# Designing a minibinder against a cupin family protein

The target is a quercetin dioxygenase-like cupin family protein, or possibly one domain of it.

Target sequence: MYQPIQIGKLSITFLQSHHQTQGAADLFEVIIPPHAQLNIPHLHRNSDETVFGMNGITTWIVDQRQITLHPGQQLHIPRGTVHSCLNDQQSTARIICLLTPGLLGPDYFLELAAALRAEDPPNLAYIGSVMARYDIIPAALPSPAPSPSLPNKGAVLFALP

The site is a largely hydrophobic stretch of β-strands, bordered by polar side chains, loops and a short helical segment. A 91-residue minibinder meets it mainly through two helices.

Starting binder sequence: MSNKEMLEKVQKTVLEKILEEHLEDFDGSDEELIEKGRKIIEETAEFQSKRFQSDDPEYASDEEFEEMEKELIKFGKRVVKRLLREKRRRR

Folding the sequences together gives this model.
């Protein structure tokens, strides 16, 4: 049974990984605190993503369109599509994410958590290299000059799929 | 939609997409496709039933989880049939 992985205040728990699906899928839940941003805009080059709303309401930007995801609804994000997600509600949200094929596994989130703990402020170039090894491309790559951070301490948000 | 219905939709969508990933461009025989599909269905349905029963025990009774597993297997067989028809049309 997979243990929860903490990334800041976010909790990620794998339900089934590419290890059990022979590479076909990664399936994990995310617990998102009130007013938390999950990630910055990014895409997966080689995986489609399907997101299931389980509890609470999350707000998604998918290819510049805003979409809310309610319990019982699902959202399909084709590979190559820039997207981001946040919980702007006052209650905790729960979603389940499916990536097909499964190119992440728990190892991605463990490596990301370690990278975020390794430095303060986080080493954005190193985090970008971790994301790239797991097929995740940020929409706005970090520049040599600092960019304004997102609310809620920015760095935790880069890398959630 | 009830919590049970939400879980059923998750399980079916996940199984369907796993089957698609393995079988959509399958280049073996029809019989090999069917057998591979059967194995995937059996392993996935059993694994997901146990995993969701452990993770979300309040969503359904043990008997309801068993019925959900049976329905998931039936659904998976329908997906394999569709993928086989699509394979035959592409050839």
């Amino acid at each position: 049974m997979y243990q929860p992985i903490q990334i800041g205040k976010l909790s990620i728990t794998f339900l089934q990984s590419h290890h059990q699906t022979q590479g076909a899928a990664d399936l994990f839940e995310v617990i998102i605190p009130p007013h938390a941003q999950l990630n910055i805009p990014h895409l997966h080059r080689n995986s489609d993503e399907t997101v299931f709303g389980m509890n609470g309401i999350t707000t998604w930007i998918v290819d510049q369109r805003q979409i809310t995801l309610h319990p019982g609804q699902q959202l399909h994000i084709p590979r190559g599509t820039v997207h981001s997600c946040l919980n702007d509600q006052q209650s905790t949200a729960r979603i389940i994410c499916l990536l097909t094929p499964g190119l992440l596994g728990p190892d991605y989130f463990l490596e990301l958590a370690a990278a975020l703990r390794a430095e303060d402020p986080p080493n954005l170039a190193y985090i970008g290299s971790v994301m790239a090894r797991y097929d995740i491309i940020p929409a706005a790559l970090p520049s040599p000059a600092p960019s304004p951070s997102l609310p809620n301490k920015g760095a935790v948000l880069f890398a959630l799929p | 939609m009830s919590n049970k219905e939400m879980l059923e939709k998750v399980q079916k969508t996940v199984l369907e997409k796993i089957l698609e990933e393995h079988l959509e461009d399958f280049d073996g025989s029809d019989e090999e496709l069917i057998e591979k599909g059967r194995k995937i269905i059996e392993e996935t349905a059993e694994f997901q039933s146990k995993r969701f029963q452990s993770d979300d025990p309040e969503y359904a009774s043990d008997e309801e989880f068993e019925e959900m597993e049976k329905e998931l297997i039936k659904f998976g067989k329908r997906v394999v049939k569709r993928l086989l028809r699509e394979k035959r049309r592409r050839r």

Binder helix 1 runs from target P71 and G72, across F52 and L98, to A24 and P101. Helix 2 and the following loop face target L15, Q16 and R94. All structures and outcomes here are computed predictions, and none comes from a binding experiment. Each mutant is made from and compared with the baseline, the best design so far.

## M6I

What happens when isoleucine replaces methionine early in helix 1? Predicted binding is greatly reduced. Binder M6 rests against target P71 and G72, whereas I6 finds no lasting partner. The shorter, branched side chain may be unable to reach this loop. M6 stays.

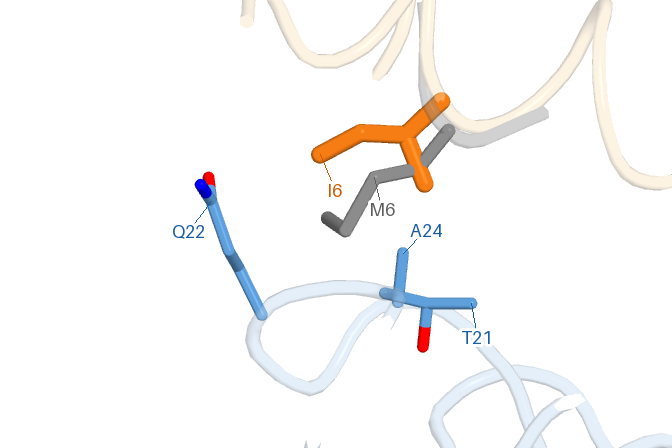
M6I with the old binder overlaid on the new pose, showing the old side chain in gray, the new one in orange and target T21, Q22 and A24 in blue. These views use one predicted model apiece and draw its polar contacts as dashes; the text goes by what most predictions agree on, which may be fewer bonds.

## V14A and D55R

How does a smaller side chain in helix 1 fare alongside a charge reversal in helix 2? The pair brings a predicted loss and is dropped. The binder sits differently, with position 14 trading target L27 and L98 for target F52. Binder D55 only grazes target L15, while R55 lands near target R79, where the positive charges may repel. Neither mutation can be blamed separately.

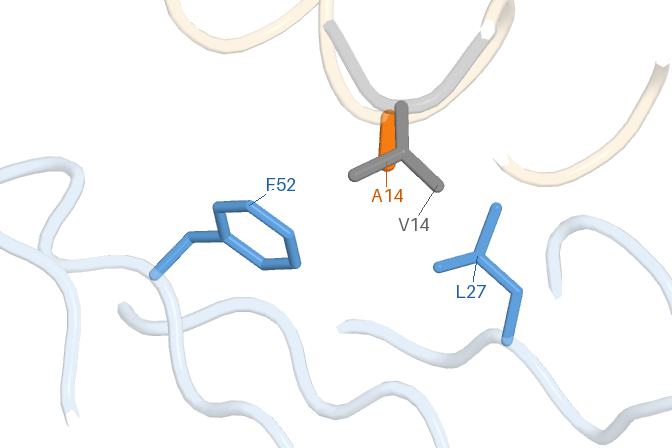
V14A with target L27 and F52, the old binder overlaid on the new pose.

## E21I and R51A

What if two charged residues, one in each helix, become nonpolar? This is predicted to be severely damaging, and the baseline stands. Binder E21 lies against target A24, T100 and P101, while binder R51 contacts target M1 and L15 and hydrogen-bonds to the backbone of target F14. The mutant docks another way, with I21 against target M54, N55 and R94, and A51 just reaching target Q74.

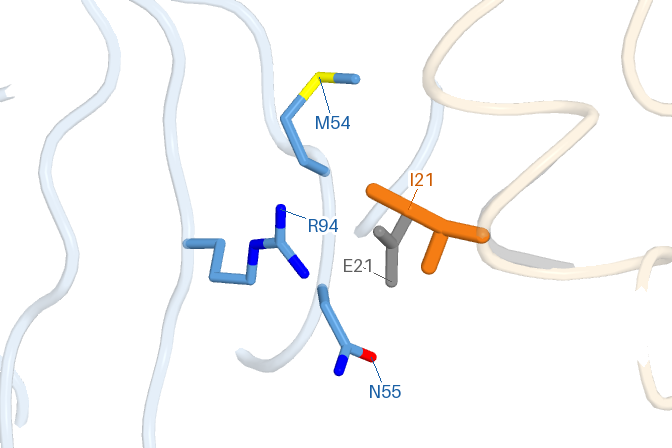
E21I with target M54, N55 and R94, the old binder overlaid on the new pose.

## E21A

And if position 21 alone changes, to alanine? A large predicted loss follows, so E21 remains. Binder A21 keeps target A24 but loses T100 and P101, and a new contact between binder V10 and target I96 does not compensate. Reach toward that loop may matter in this baseline.

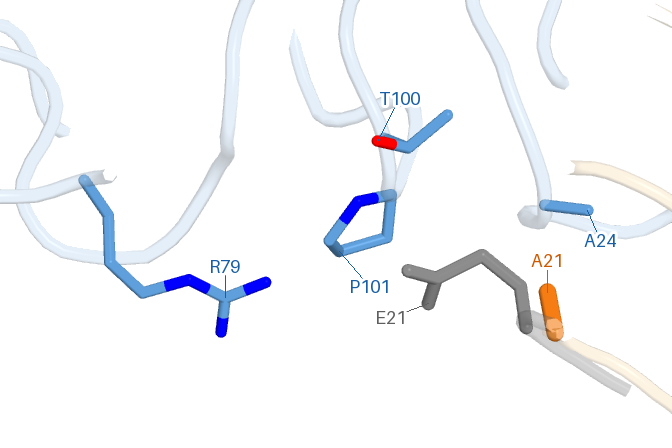
E21A beside target A24, R79, T100 and P101.

## M6A

Can alanine stand in for binder M6? It is expected to reduce affinity and is not kept. The binder repositions, leaving A6 against target T21 instead of P71 and G72. Together with M6I, this suggests that methionine's length helps seat helix 1.

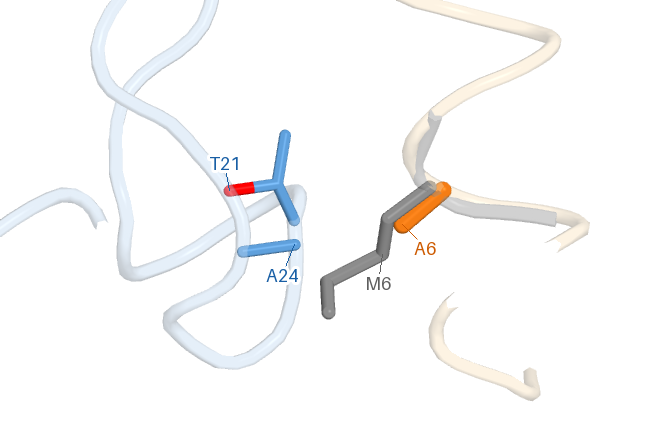
M6A with target T21 and A24, the old binder overlaid on the new pose.

## E21M and R51A

What does methionine at 21 do in company with alanine at 51? Predicted binding is reduced, and both are discarded. Binder M21 reaches target A24 and P101 but not T100. Binder A51 retains target L15 while giving up target M1 and the backbone hydrogen bond. Elsewhere, binder F47 gains target M1, binder D55 settles against target L15, and binder I18 loses target A25, so no single cause stands out.

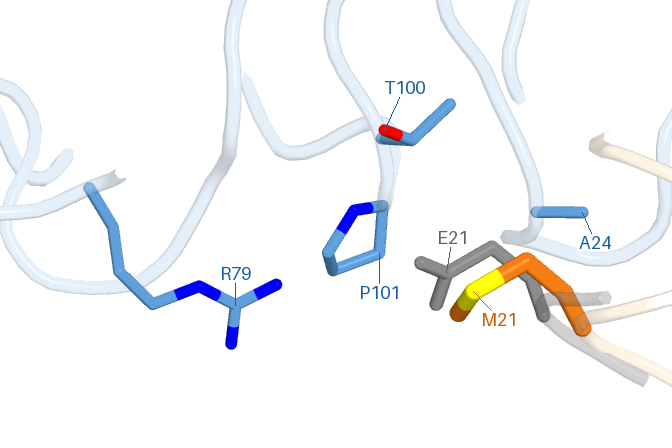
E21M beside target A24, R79, T100 and P101.

## D56W

What comes of putting tryptophan in the loop after helix 2? Predicted binding is improved, and this mutant becomes the baseline. Binder D56 forms a salt bridge with target R94, whereas W56 lies on target L15 and I96. Binder V10 also picks up I96, although binder Y59 loses its hydrogen bond to R94. Covering hydrophobic strand residues with a broad ring is probably worth more than those polar links.

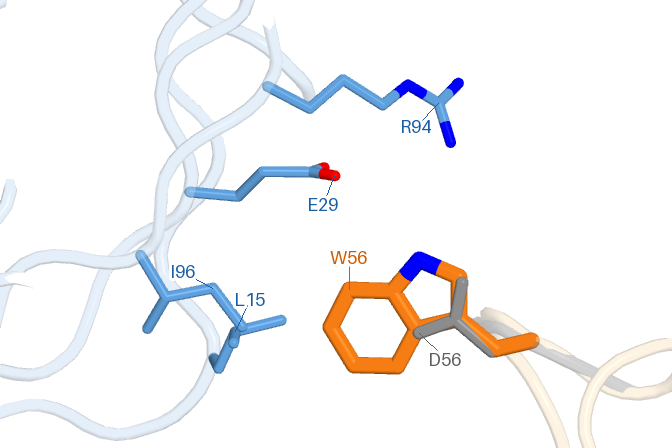
D56W among target L15, E29, R94 and I96.

## E21D

Does it matter if the acid at binder position 21 is one carbon shorter? Aspartate is predicted to be damaging, so glutamate stays. Like alanine, it touches target A24 and falls short of T100 and P101. Negative charge alone apparently cannot replace glutamate here.

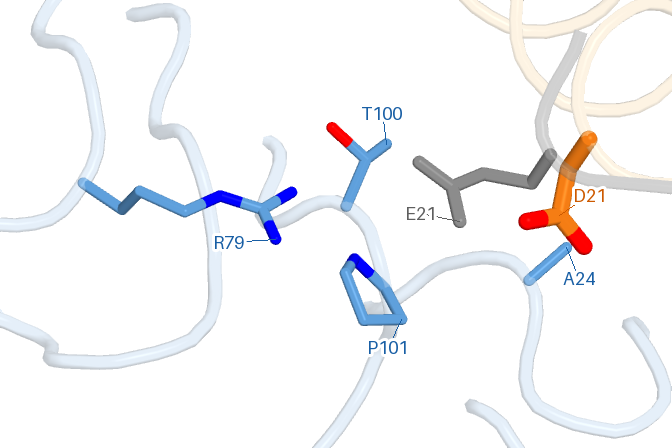
E21D beside target A24, R79, T100 and P101.

## F47I and Q48N

How does helix 2 respond when two neighbors shrink? Predicted binding is essentially unchanged, and the baseline holds. Binder I47 keeps target Q16 but loses Q20. Binder N48 gives up the hydrogen bond to Q16 and only brushes it and target L27. In helix 1, M6 gains target M54 and K17 gains target T50, while I18 loses target T21. These shifts may cancel out.

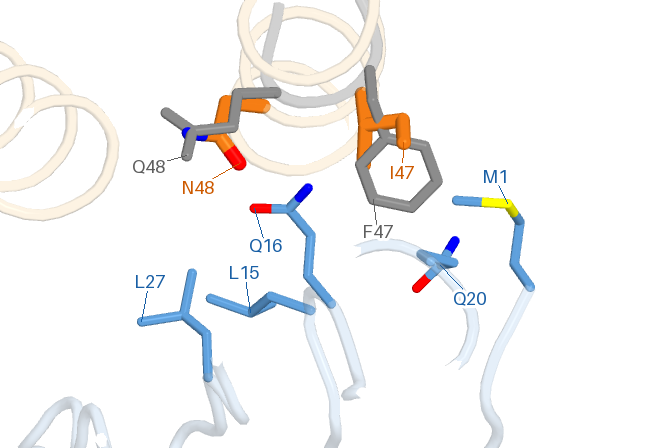
F47I and Q48N with target M1, L15, Q16, Q20 and L27.

## F47Q and D55R

What about glutamine at 47 together with arginine at 55? The combination is expected to enhance affinity, and both mutations enter the baseline. Binder Q47 replaces the ring's contacts at target Q16 and Q20 with a hydrogen bond to Q16. Binder R55 lies along target L15, which aspartate hardly reaches, and forms a salt bridge with target E29. Binder Y59 also regains its bond to target R94. Both new side chains plausibly suit the site's polar border, but their shares cannot be separated yet.

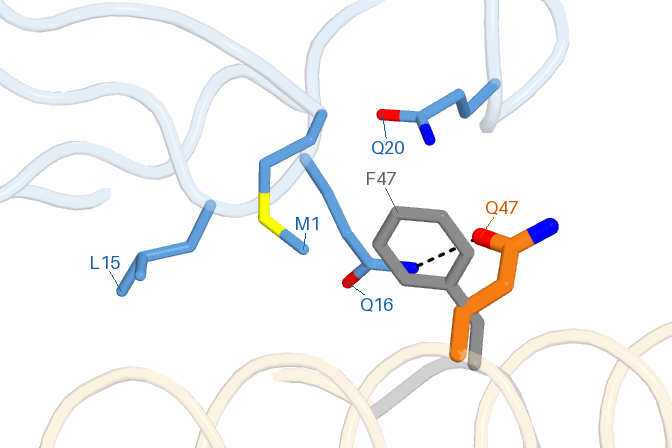
F47Q with target M1, L15, Q16 and Q20.

## R55A

What follows if that arginine is cut back to alanine? The result is a predicted loss, and R55 is retained. Binder A55 only skims target L15 and R94. The salt bridge to target E29 disappears, as does the bond from binder Y59 to R94. Position 55 therefore seems to contribute, through charge, packing or both.

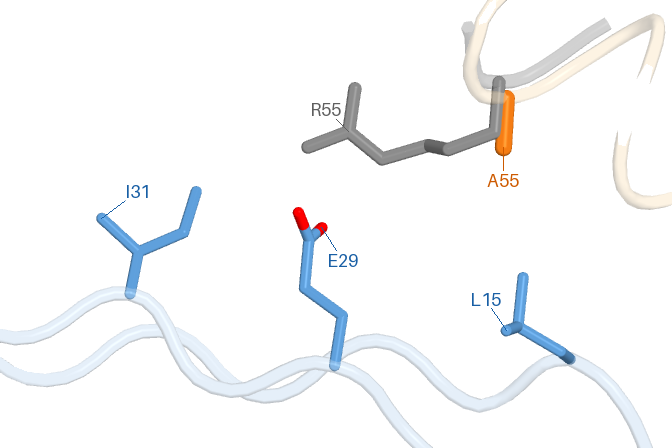
R55A near target L15, E29 and I31.

## V14A and W56Y

How does alanine at 14 fare when paired with tyrosine at 56? There is a predicted gain, and both are carried forward. In the baseline, binder W56 contacts target L15, E29 and I96 and hydrogen-bonds to E29, and Y56 does all the same. Binder A14 keeps target L98 and releases L27, which binder V10 takes up. Binder Y59 loses its bond to target R94. Smaller side chains may allow a closer fit, though the contacts do not clearly explain the gain or assign it to either mutation.

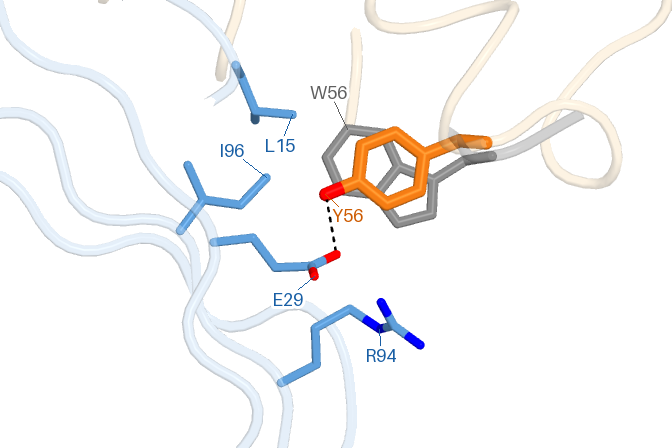
W56Y among target L15, E29, R94 and I96.

## E21G and Q48L

What if position 21 loses its side chain and position 48 turns hydrophobic? The pair is predicted to be tolerated, with no advantage to carry forward. Binder G21 has no persistent contact where E21 meets target A24, T100 and P101. Binder L48 leans on target Q16 instead of hydrogen-bonding to it.

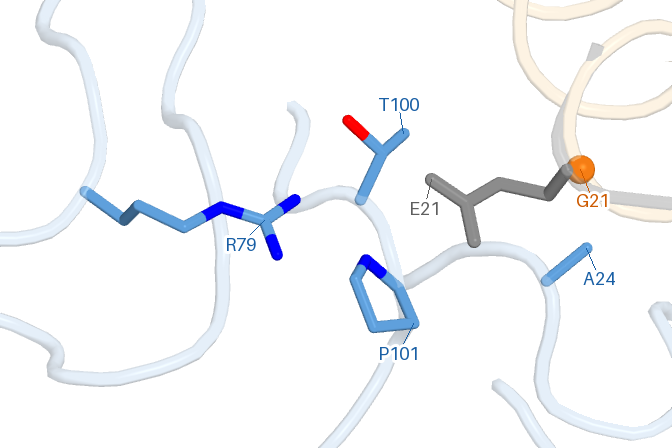
E21G, from the double mutant, beside target A24, R79, T100 and P101.

## E21G

Does glycine behave differently without the leucine? Predicted binding is again about level, and E21 stays. The same target contacts vanish, so L48 is not needed to offset them. This sits oddly with the predicted losses for alanine and aspartate. The baseline has changed since those mutants and may depend less on this position, but the contacts leave the difference unexplained.

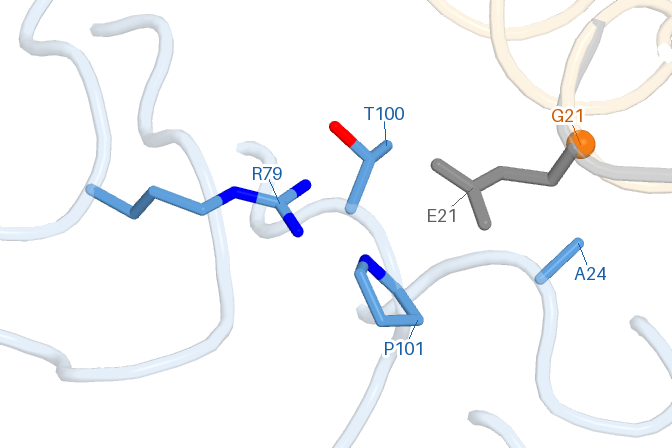
E21G beside target A24, R79, T100 and P101.

## A14I and F52R

What is the effect of isoleucine at binder position 14 with arginine at 52 in helix 2? Predicted binding is sharply reduced, and neither is kept. Binder F52 covers target L15 and L27, whereas R52 holds on to nothing. Binder I14 meets target L27 and F52 instead of L98.

Binder K9 also loses target G72 and Q74, and binder V10 loses target L27, while binder T13, K17 and Q47 add contacts with target Q74, T50 and Q16, respectively. A charge probably suits the leucine patch poorly, and bulk at 14 may disturb helix 1. Either could be responsible.

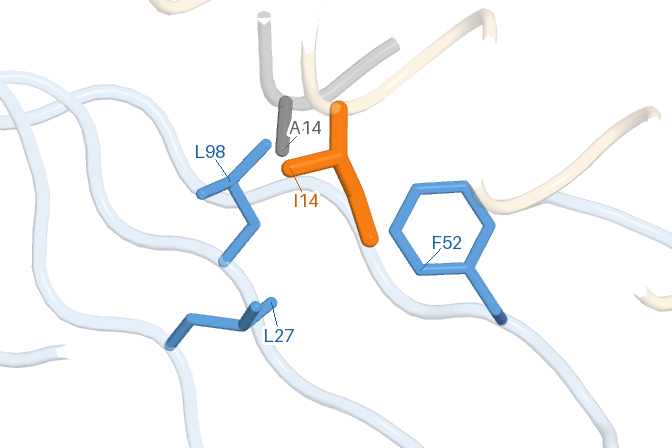
A14I with target L27, F52 and L98.

## R55T

Can threonine take the place of binder R55? It is predicted to be tolerated, though it does not displace the baseline. T55 keeps target L15 but loses target T13 and the salt bridge to E29. It also removes a positive charge from beside target R94, which may offset that cost. Since alanine hardly reaches L15 and brings a predicted loss, packing here may matter more than charge.

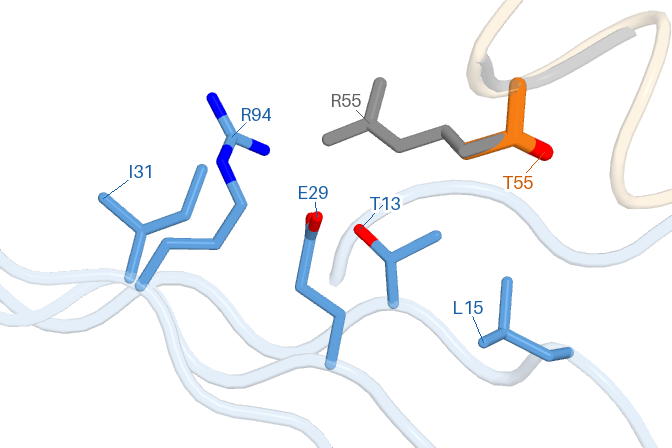
R55T with target T13, L15, E29, I31 and R94.

## E21G and R51A

What happens when both long side chains at 21 and 51 are stripped back? Predicted binding is roughly unchanged, and the baseline remains. Binder G21 again lacks a stable partner. Binder A51 keeps target L15 but loses target M1 and the backbone hydrogen bonds to Y2 and F14. New contacts from binder Q47 to target Q20 and binder S54 to target M1 may compensate.

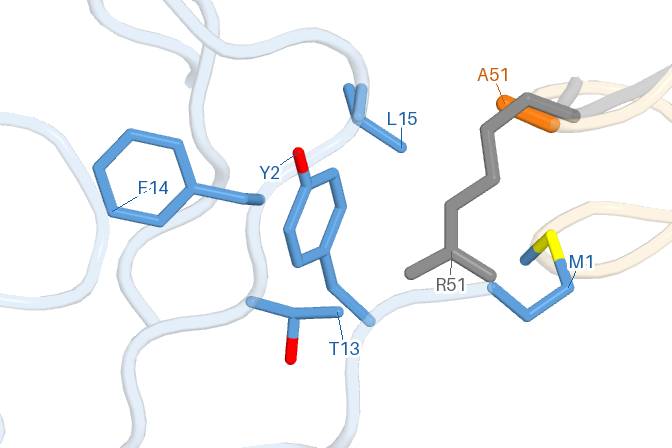
R51A with target M1, Y2, T13, F14 and L15.

## K9M and Q48L

What does one more hydrophobic residue in each helix do? Expected affinity stays about the same, so neither is adopted. Binder K9 hydrogen-bonds to the backbone of target G72 and touches Q74, while M9 rests on target F52 and G72. Binder L48 again swaps its hydrogen bond for packing against target Q16. The trade appears to be even.

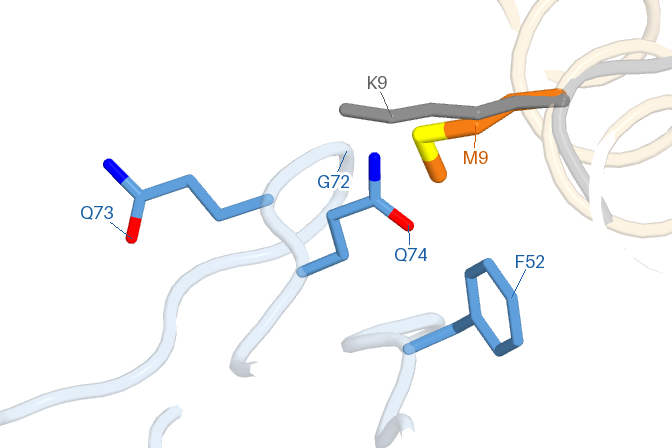
K9M with target F52, G72, Q73 and Q74.

## What this target wants from a binder

The best design carries V14A, F47Q, D55R and D56Y, the last reached by way of tryptophan. Its predicted binding is greatly improved over the start, and its interface is modelled with confidence.

Final binder sequence: MSNKEMLEKVQKTALEKILEEHLEDFDGSDEELIEKGRKIIEETAEQQSKRFQSRYPEYASDEEFEEMEKELIKFGKRVVKRLLREKRRRR

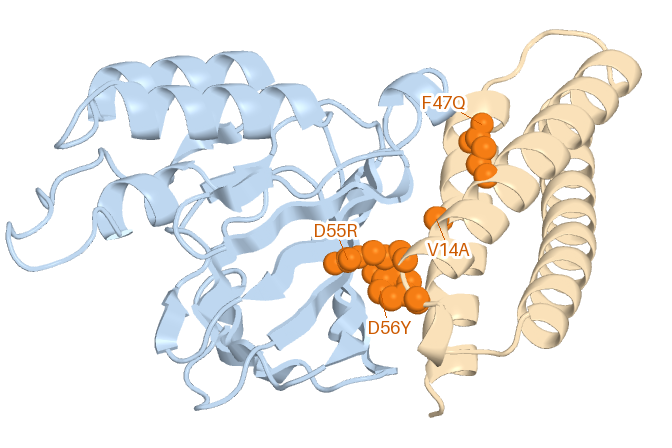
The final complex, with the target in pale blue, the binder in pale orange and side chains that differ from the start as orange spheres.

The predictions favor hydrophobic cover over the target's strands. On helix 1, that means methionine at 6 against target M54, P71 and G72, with V10 over target L27, F52 and I96. Alanine at 14 fits against target L98, although its predicted gain comes only alongside Y56.

Along helix 2 and its loop, they favor phenylalanine at 52 over target L15 and L27, and an aromatic residue at 56 that covers target L15 and I96 and can hydrogen-bond to E29. Binder position 55 does best when it packs against L15, as arginine and threonine do. Glutamines at binder 47 and 48 suit target Q16, though positions 9, 47, 48 and 51 accept alternatives in some combinations.

The predictions argue against shortening binder M6, placing alanine at 55, or combining bulk at 14 with a charge at 52. At binder position 21, glutamate is the cautious choice, since alanine and aspartate bring predicted losses in earlier baselines even though glycine is tolerated in the final one.